Engineer: A tyrosine on one of the target's helices meets several of our nanobody's side chains at once. The target is a bacteriocin immunity protein from Ligilactobacillus equi: MKHEERLAELNNKLGAFYEALDNETAQALVREAYYQINQGSPQANYHAIPQAMQELKRGLGTLSMRRANYLTGQSALLWRELEPYTRQSFLQNIGLARGYFG

The starting nanobody, numbered sequentially along its chain, is: QVQLQESGGGLVQAGGSLRLSCAASGSISKISNMGWYRQAPGKQRELVAHSFSGGMTVYADSVKGRFTISRDNAKNTVYLQMNSLKPEDTAVYYCNAQIKTSSGRYYSYWGQGTQVTVSS

Co-folded model of the target and the binder:
Amino acid sequence: MKHEERLAELNNKLGAFYEALDNETAQALVREAYYQINQGSPQANYHAIPQAMQELKRGLGTLSMRRANYLTGQSALLWRELEPYTRQSFLQNIGLARGYFG
Amino acid sequence: QVQLQESGGGLVQAGGSLRLSCAASGSISKISNMGWYRQAPGKQRELVAHSFSGGMTVYADSVKGRFTISRDNAKNTVYLQMNSLKPEDTAVYYCNAQIKTSSGRYYSYWGQGTQVTVSS
């Protein structure tokens, strides 16, 4: 089953994005998303991943000076890798959301 | 092949301290994160603390201010300093890490667990 591999890939991308950011508010949003996604059981992860990623996207979108000062070359590239995880259809396609099982 | 080995668990009175260690060994290219989950009897496994190589640390609300995670990247080892322990901290503590092997992919690894028992 590819679920743990896919989750590890997402977690690694979140960590890399956190490291590339130099904005404390943006970093806190990434940390919260990681926390919500990694609470415990695989079933909890399925419920948490779409909401956590949508909240991350929403929070980054409302951040003062949106995208002007906190997404630079490296962090902008890493955000492009993470942005698909904010979409339900993508999560279903890679097996990190409910549609994969049902 | 990668293995995680926990140590440092045991019995301690409420208010006491313990320090857990977890060492990763094997075919390791890079460790993305390492940390701890715990599971008490009859409960689901829950995140306790995780540390990333880039400096992100994450704690469960129930342990913030009492537990401190740290890493020794040279030894591929993570530590959990547990202070002000309470009976509700009683659980098996599992090390977890996401590790890039020689295959070039990240996989999630788990230790066998170490028992922490906090008596009232």

Analyst: That is the target's Tyr34, touched by the binder's Asn33, His50, Phe52, Met56 and Val58. CDR3 lies along the target helix bearing Glu5, Ala8, Asn11 and Asn12. All structures and binding effects here are computed, not measured.

Engineer: What does Ser108Tyr in CDR3 do?

Analyst: Predicted binding hardly changes. Serine grazes the target's Glu4, whereas tyrosine lies against Glu4, Leu7 and Ala8 and hydrogen-bonds to Asn11. However, the binder's Gln98 stops packing against that asparagine and Tyr106 loses a hydrogen bond, so gains may cancel losses. Serine stays.

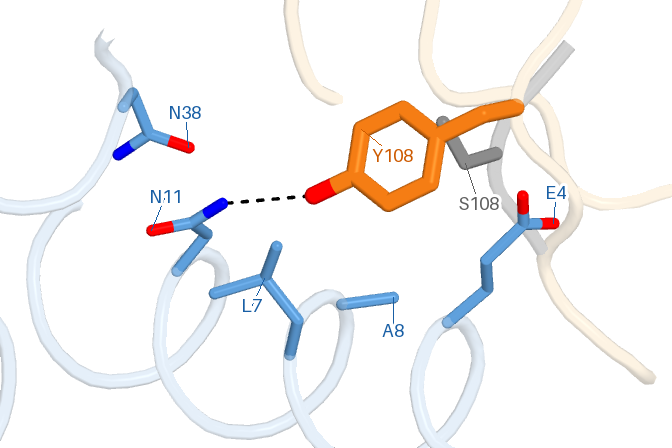
Ser108Tyr near the target's Glu4, Leu7, Ala8 and Asn11, with the old side chain gray, the new one orange and target residues blue. These views use one predicted model apiece and draw its polar contacts as dashes; the text goes by what most predictions agree on, which may be fewer bonds.

Engineer: And Ser32Thr+Thr57Ile, in CDR1 and CDR2?

Analyst: The pair is predicted to improve binding and becomes the current lead. Position 32 trades a hydrogen bond to the target's Asn12 for packing, while position 57 only brushes Arg31 either way. The binder's Met56 also gains contact with the target's Val30, and Tyr106 with Glu9. Closer packing may help, but neither mutation can be credited alone.

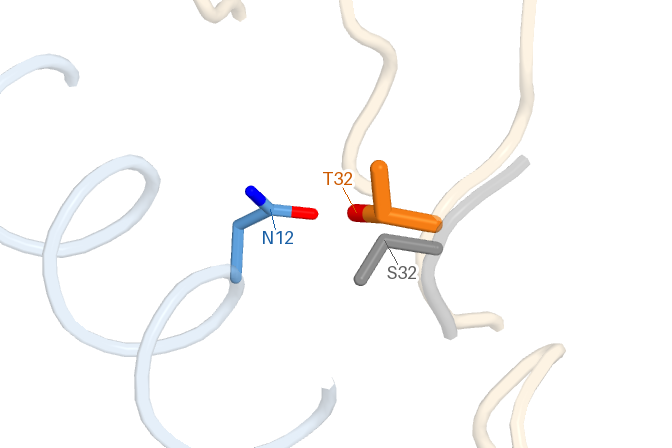
Ser32Thr beside the target's Asn12.

Engineer: What about Gly54Ser in CDR2?

Analyst: It leaves predicted binding about level, so glycine remains. Glycine scarcely reaches the target's Glu19; serine rests against Glu19 and Gly15 and hydrogen-bonds to the Gly15 backbone. Such a bond may merely replace one to water.

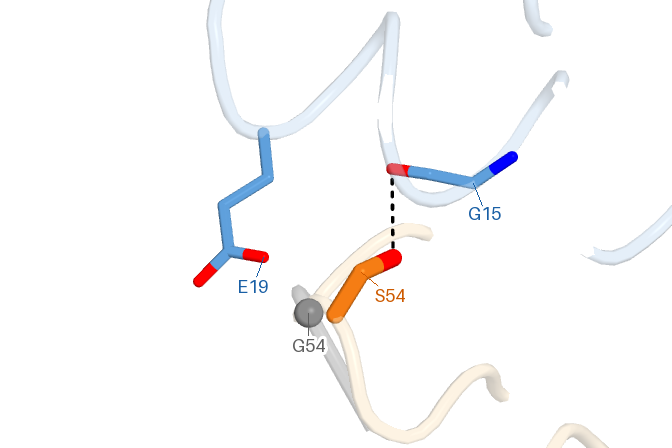
Gly54Ser with the target's Gly15 and Glu19.

Engineer: How does Val58Trp+Tyr106Gly fare?

Analyst: This mutant is predicted to impair binding severely and is dropped. Valine in CDR2 nestles against the target's Arg31, Tyr34 and Tyr35, but tryptophan keeps only Arg31. In CDR3, glycine gives up tyrosine's packing on the target's Ala8, Glu9 and Asn12, and its hydrogen bond to Asn12. Either loss could be responsible.

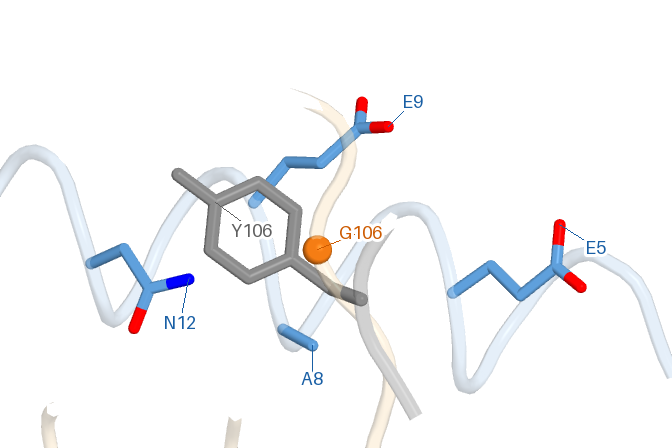
Tyr106Gly opposite the target's Glu5, Ala8, Glu9 and Asn12.

Engineer: And Val58Glu alone?

Analyst: It is predicted to impair binding greatly, so valine stays. The mutant cannot be placed reliably, leaving its contacts unknown. Despite the target's nearby Arg31, a charge probably suits the rings of Tyr34 and Tyr35 much less than valine's compact hydrocarbon does.

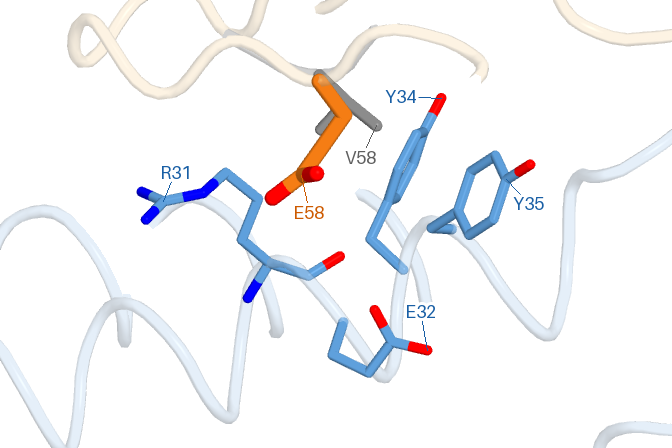
Val58Glu, laid onto the earlier design's pose, with the target's Arg31, Glu32, Tyr34 and Tyr35.

Engineer: What happens with Met56Phe in CDR2?

Analyst: Binding is predicted to stay much the same, and methionine is retained. Both side chains touch the target's Tyr18, Arg31 and Tyr34. Phenylalanine leaves Val30 and reaches Gly15 and Glu19, while the binder's Gln98 and Tyr106 lose hydrogen bonds. The patch seems to accept either large hydrophobic residue.

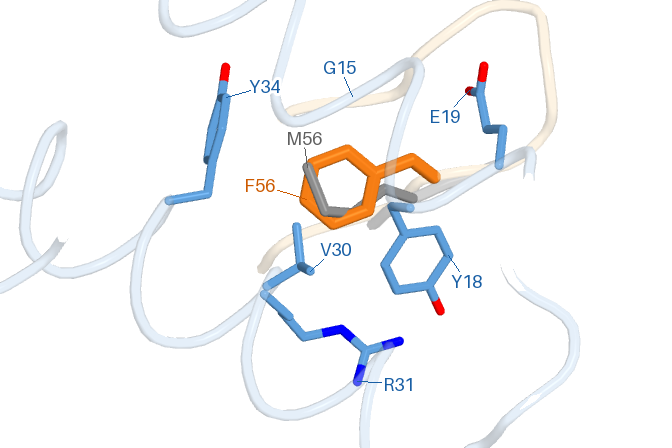
Met56Phe among the target's Gly15, Tyr18, Glu19, Val30, Arg31 and Tyr34.

Engineer: What about Arg105Thr in CDR3?

Analyst: That is predicted to impair binding, so arginine stays. Threonine touches the target's Glu5 but cannot form arginine's salt bridge with it, and the binder's Tyr106 slips off the target's Glu9. The charge pair may help in this particular design.

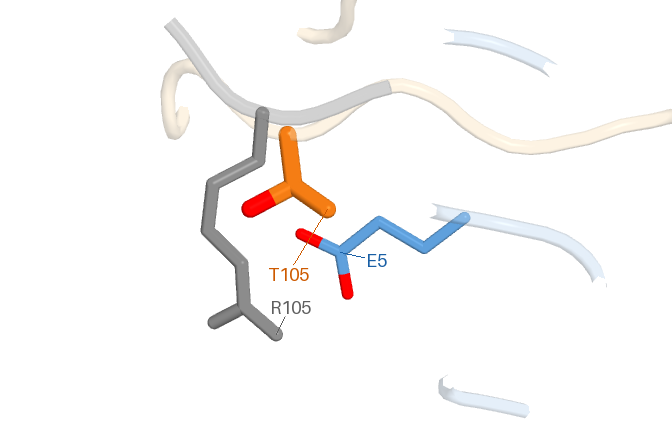
Arg105Thr facing the target's Glu5.

Engineer: And Gln98Arg, in the same loop?

Analyst: The mutation is predicted to impair binding sharply and is discarded. Glutamine sits against the target's Ala8 and hydrogen-bonds to Asn11. With arginine, no dependable pose emerges, so I can only infer that a longer, charged side chain fits this spot poorly.

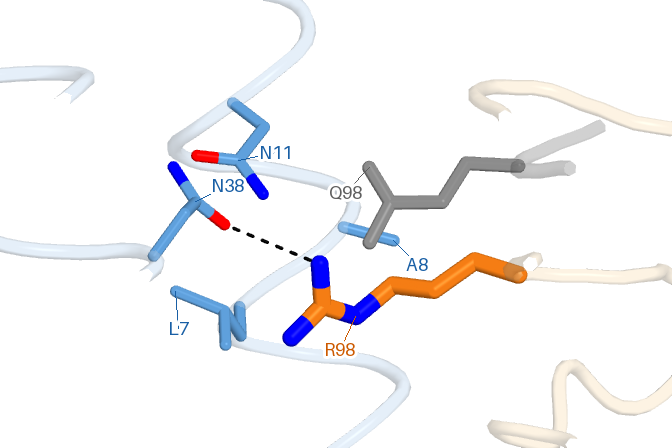
Gln98Arg near the target's Leu7, Ala8, Asn11 and Asn38.

Engineer: What does Phe52Leu in CDR2 do?

Analyst: Leucine is predicted to improve binding, making this mutant the current lead. Phenylalanine touches the target's Gly15 and Tyr34, leucine only Tyr34. The contacts don't explain the gain, though an aliphatic side chain may settle there more easily than a rigid ring.

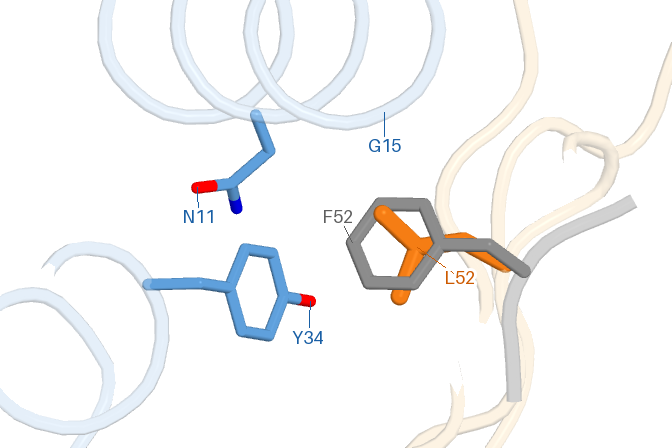
Phe52Leu with the target's Asn11, Gly15 and Tyr34.

Engineer: And Arg105Thr on this background?

Analyst: This time predicted binding is essentially unchanged, and arginine is kept. The salt bridge to the target's Glu5 disappears again, but the binder's Thr32 gains a hydrogen bond to the target's Asn12, and the Ser108 backbone gains one to Glu4. These may compensate, so the bridge's value appears to depend on context.

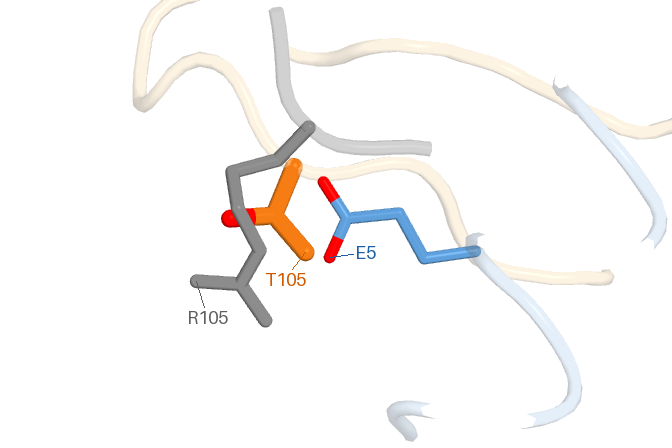
Arg105Thr by the target's Glu5, with the old binder laid onto the new pose.

Engineer: How about Gly54Arg+Gln98Met?

Analyst: Together they are predicted to impair binding, and neither is kept. Arginine adds a salt bridge to the target's Glu19, which glycine only skims. Methionine touches Leu7 and Ala8 but loses glutamine's hydrogen bond to Asn11. The binder's framework Leu47 also loses its backbone hydrogen bond to the target's Gln39. Those losses may outweigh the bridge, though I can't apportion the blame.

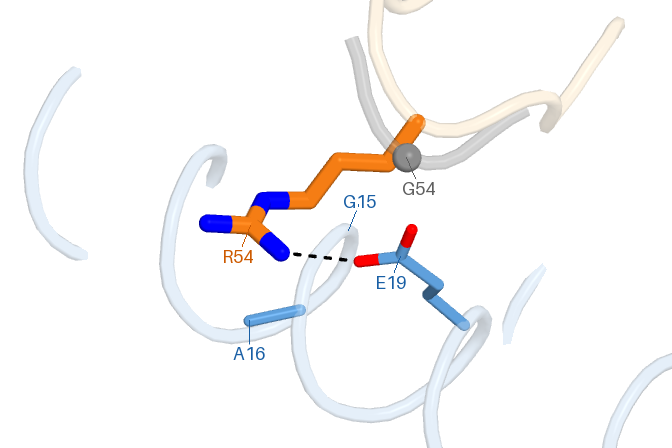
Gly54Arg beside the target's Gly15, Ala16 and Glu19.

Engineer: What about Asn33Met in CDR1?

Analyst: It is predicted to improve binding and joins the current lead. Asparagine by now makes only glancing contact with the target's Asn11 and Tyr34, and methionine just grazes Tyr34. Contacts offer no explanation; perhaps removing a poorly paired polar group helps.

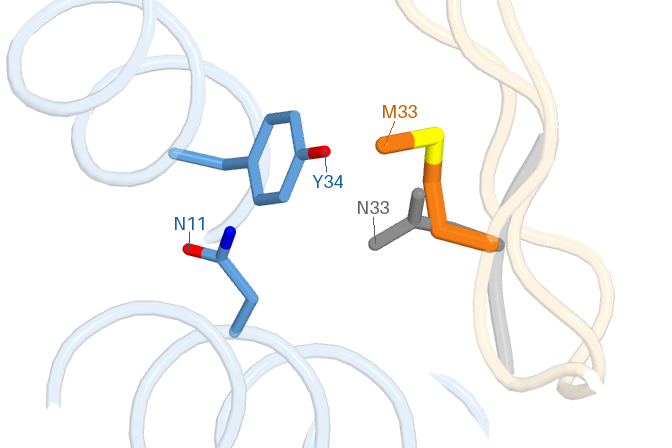
Asn33Met near the target's Asn11 and Tyr34.

Engineer: And Met56Asp+Tyr106Asn?

Analyst: The combination is predicted to impair binding heavily and is set aside. Methionine covers the target's Tyr18, Val30, Arg31 and Tyr34, while tyrosine spans Glu5, Ala8, Glu9 and Asn12. The mutant's pose is too uncertain to read. Short polar side chains plausibly cover these surfaces badly, but their effects can't be separated.

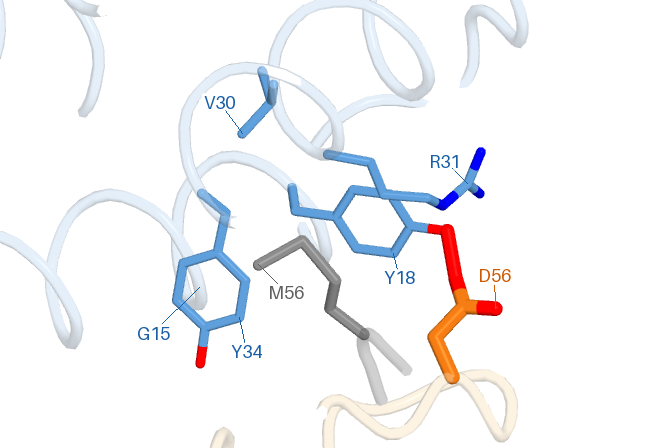
Met56Asp with the target's Gly15, Tyr18, Val30, Arg31 and Tyr34.

Engineer: What does Tyr106Leu do?

Analyst: Predicted binding holds steady, and tyrosine stays. Leucine still lies against the target's Ala8, Glu9 and Asn12, without the Glu5 contact or the hydrogen bond to Asn12. That suggests neither the ring nor its hydroxyl is essential.

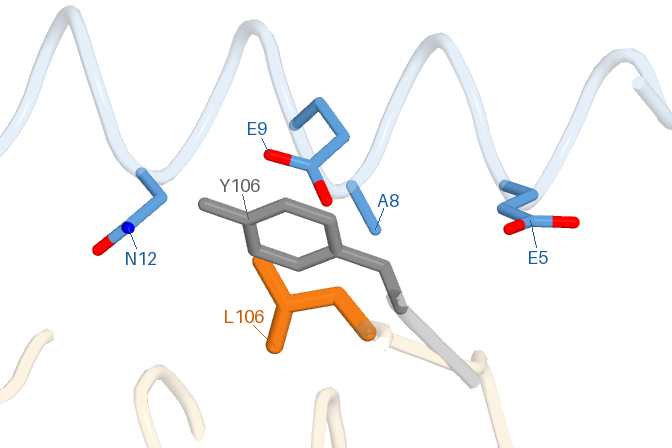
Tyr106Leu against the target's Glu5, Ala8, Glu9 and Asn12.

Engineer: And Tyr106Met?

Analyst: Again there is no clear change in predicted binding, so the current lead stands. Of tyrosine's partners on the target, methionine keeps only Ala8 and Glu9. Covering those with a sizeable nonpolar side chain may be enough.

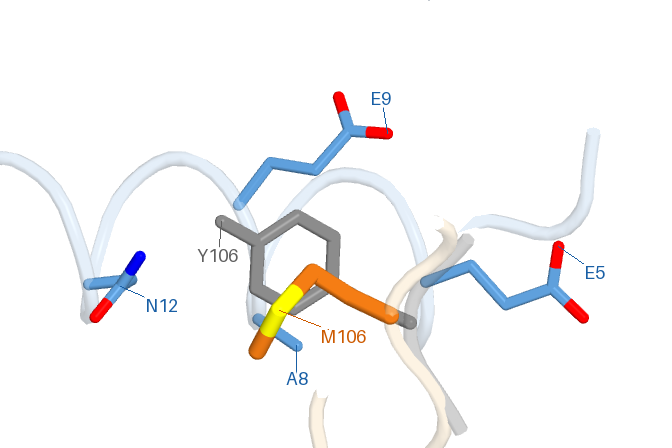
Tyr106Met alongside the target's Glu5, Ala8, Glu9 and Asn12.

Engineer: How does Leu52Met compare?

Analyst: The two are predicted to bind about equally, and leucine remains. Methionine preserves the contact with the target's Tyr34 and adds Asn11, while the binder's Met56 loses touch with the target's Val30. Either aliphatic side chain seems to serve.

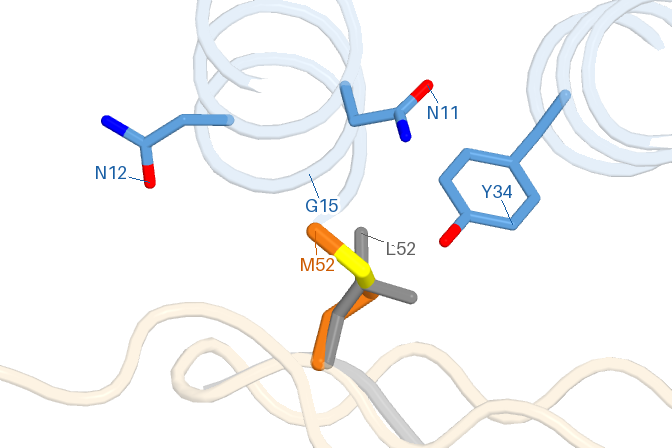
Leu52Met near the target's Asn11, Asn12, Gly15 and Tyr34.

Engineer: What about Gly54Leu+Gly55Phe in CDR2?

Analyst: This mutant is predicted to impair binding substantially and is not adopted. The glycines skim the target's Gly15, Tyr18 and Glu19. Leucine finds no lasting partner, phenylalanine hardly reaches Glu19, and the binder's Met56 and Tyr106 each lose some packing. The added bulk may distort the turn, though either mutation could be the cause.

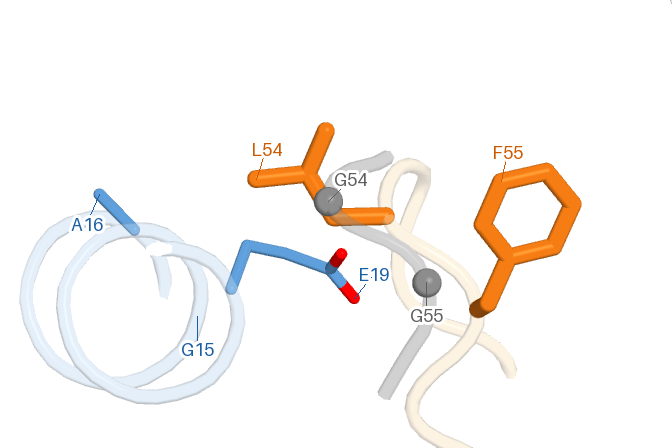
Gly54Leu+Gly55Phe by the target's Gly15, Ala16 and Glu19.

Engineer: Which design comes out best overall?

Analyst: The one carrying Ser32Thr+Asn33Met+Phe52Leu+Thr57Ile. It is predicted to improve binding greatly over the start, with a confidently modelled interface: QVQLQESGGGLVQAGGSLRLSCAASGSISKITMMGWYRQAPGKQRELVAHSLSGGMIVYADSVKGRFTISRDNAKNTVYLQMNSLKPEDTAVYYCNAQIKTSSGRYYSYWGQGTQVTVSS

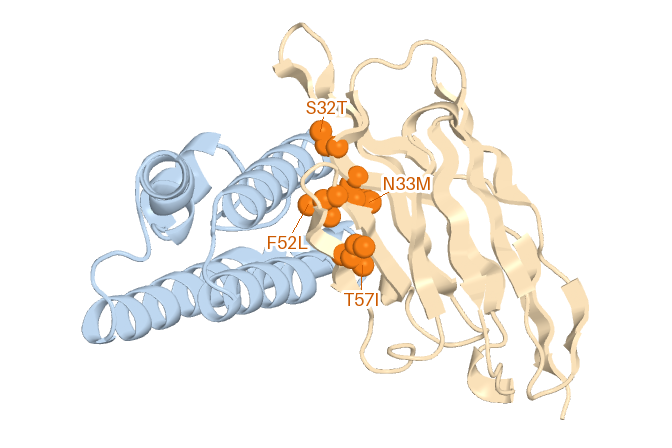
The final complex, with the target pale blue, the binder pale orange and side chains that differ from the start as orange spheres.

Engineer: So what does this target want from a binder?

Analyst: The predictions favor nonpolar packing around the target's Tyr34: compact valine at binder position 58, leucine or methionine at 52, and methionine or phenylalanine at 56. The binder's His50 hydrogen-bonds to that tyrosine, and framework Tyr37 and Leu47 hold the target's backbone at Asn38 and Gln39, though none of these is varied. At the margins, methionine is favored at 33, as is Thr32 together with Ile57.

In CDR3, they favor glutamine at 98 for the target's Asn11, and tyrosine, leucine or methionine at 106 over Ala8 and Glu9. Arginine at 105 is the safer choice opposite Glu5, although its advantage varies.

They argue against glutamate at 58, arginine at 98, and bulky residues at both 54 and 55. Shrinking 106 while also putting tryptophan at 58 or aspartate at 56 is disfavored too. Extra contacts alone are a poor guide to predicted binding here, especially when they displace existing ones.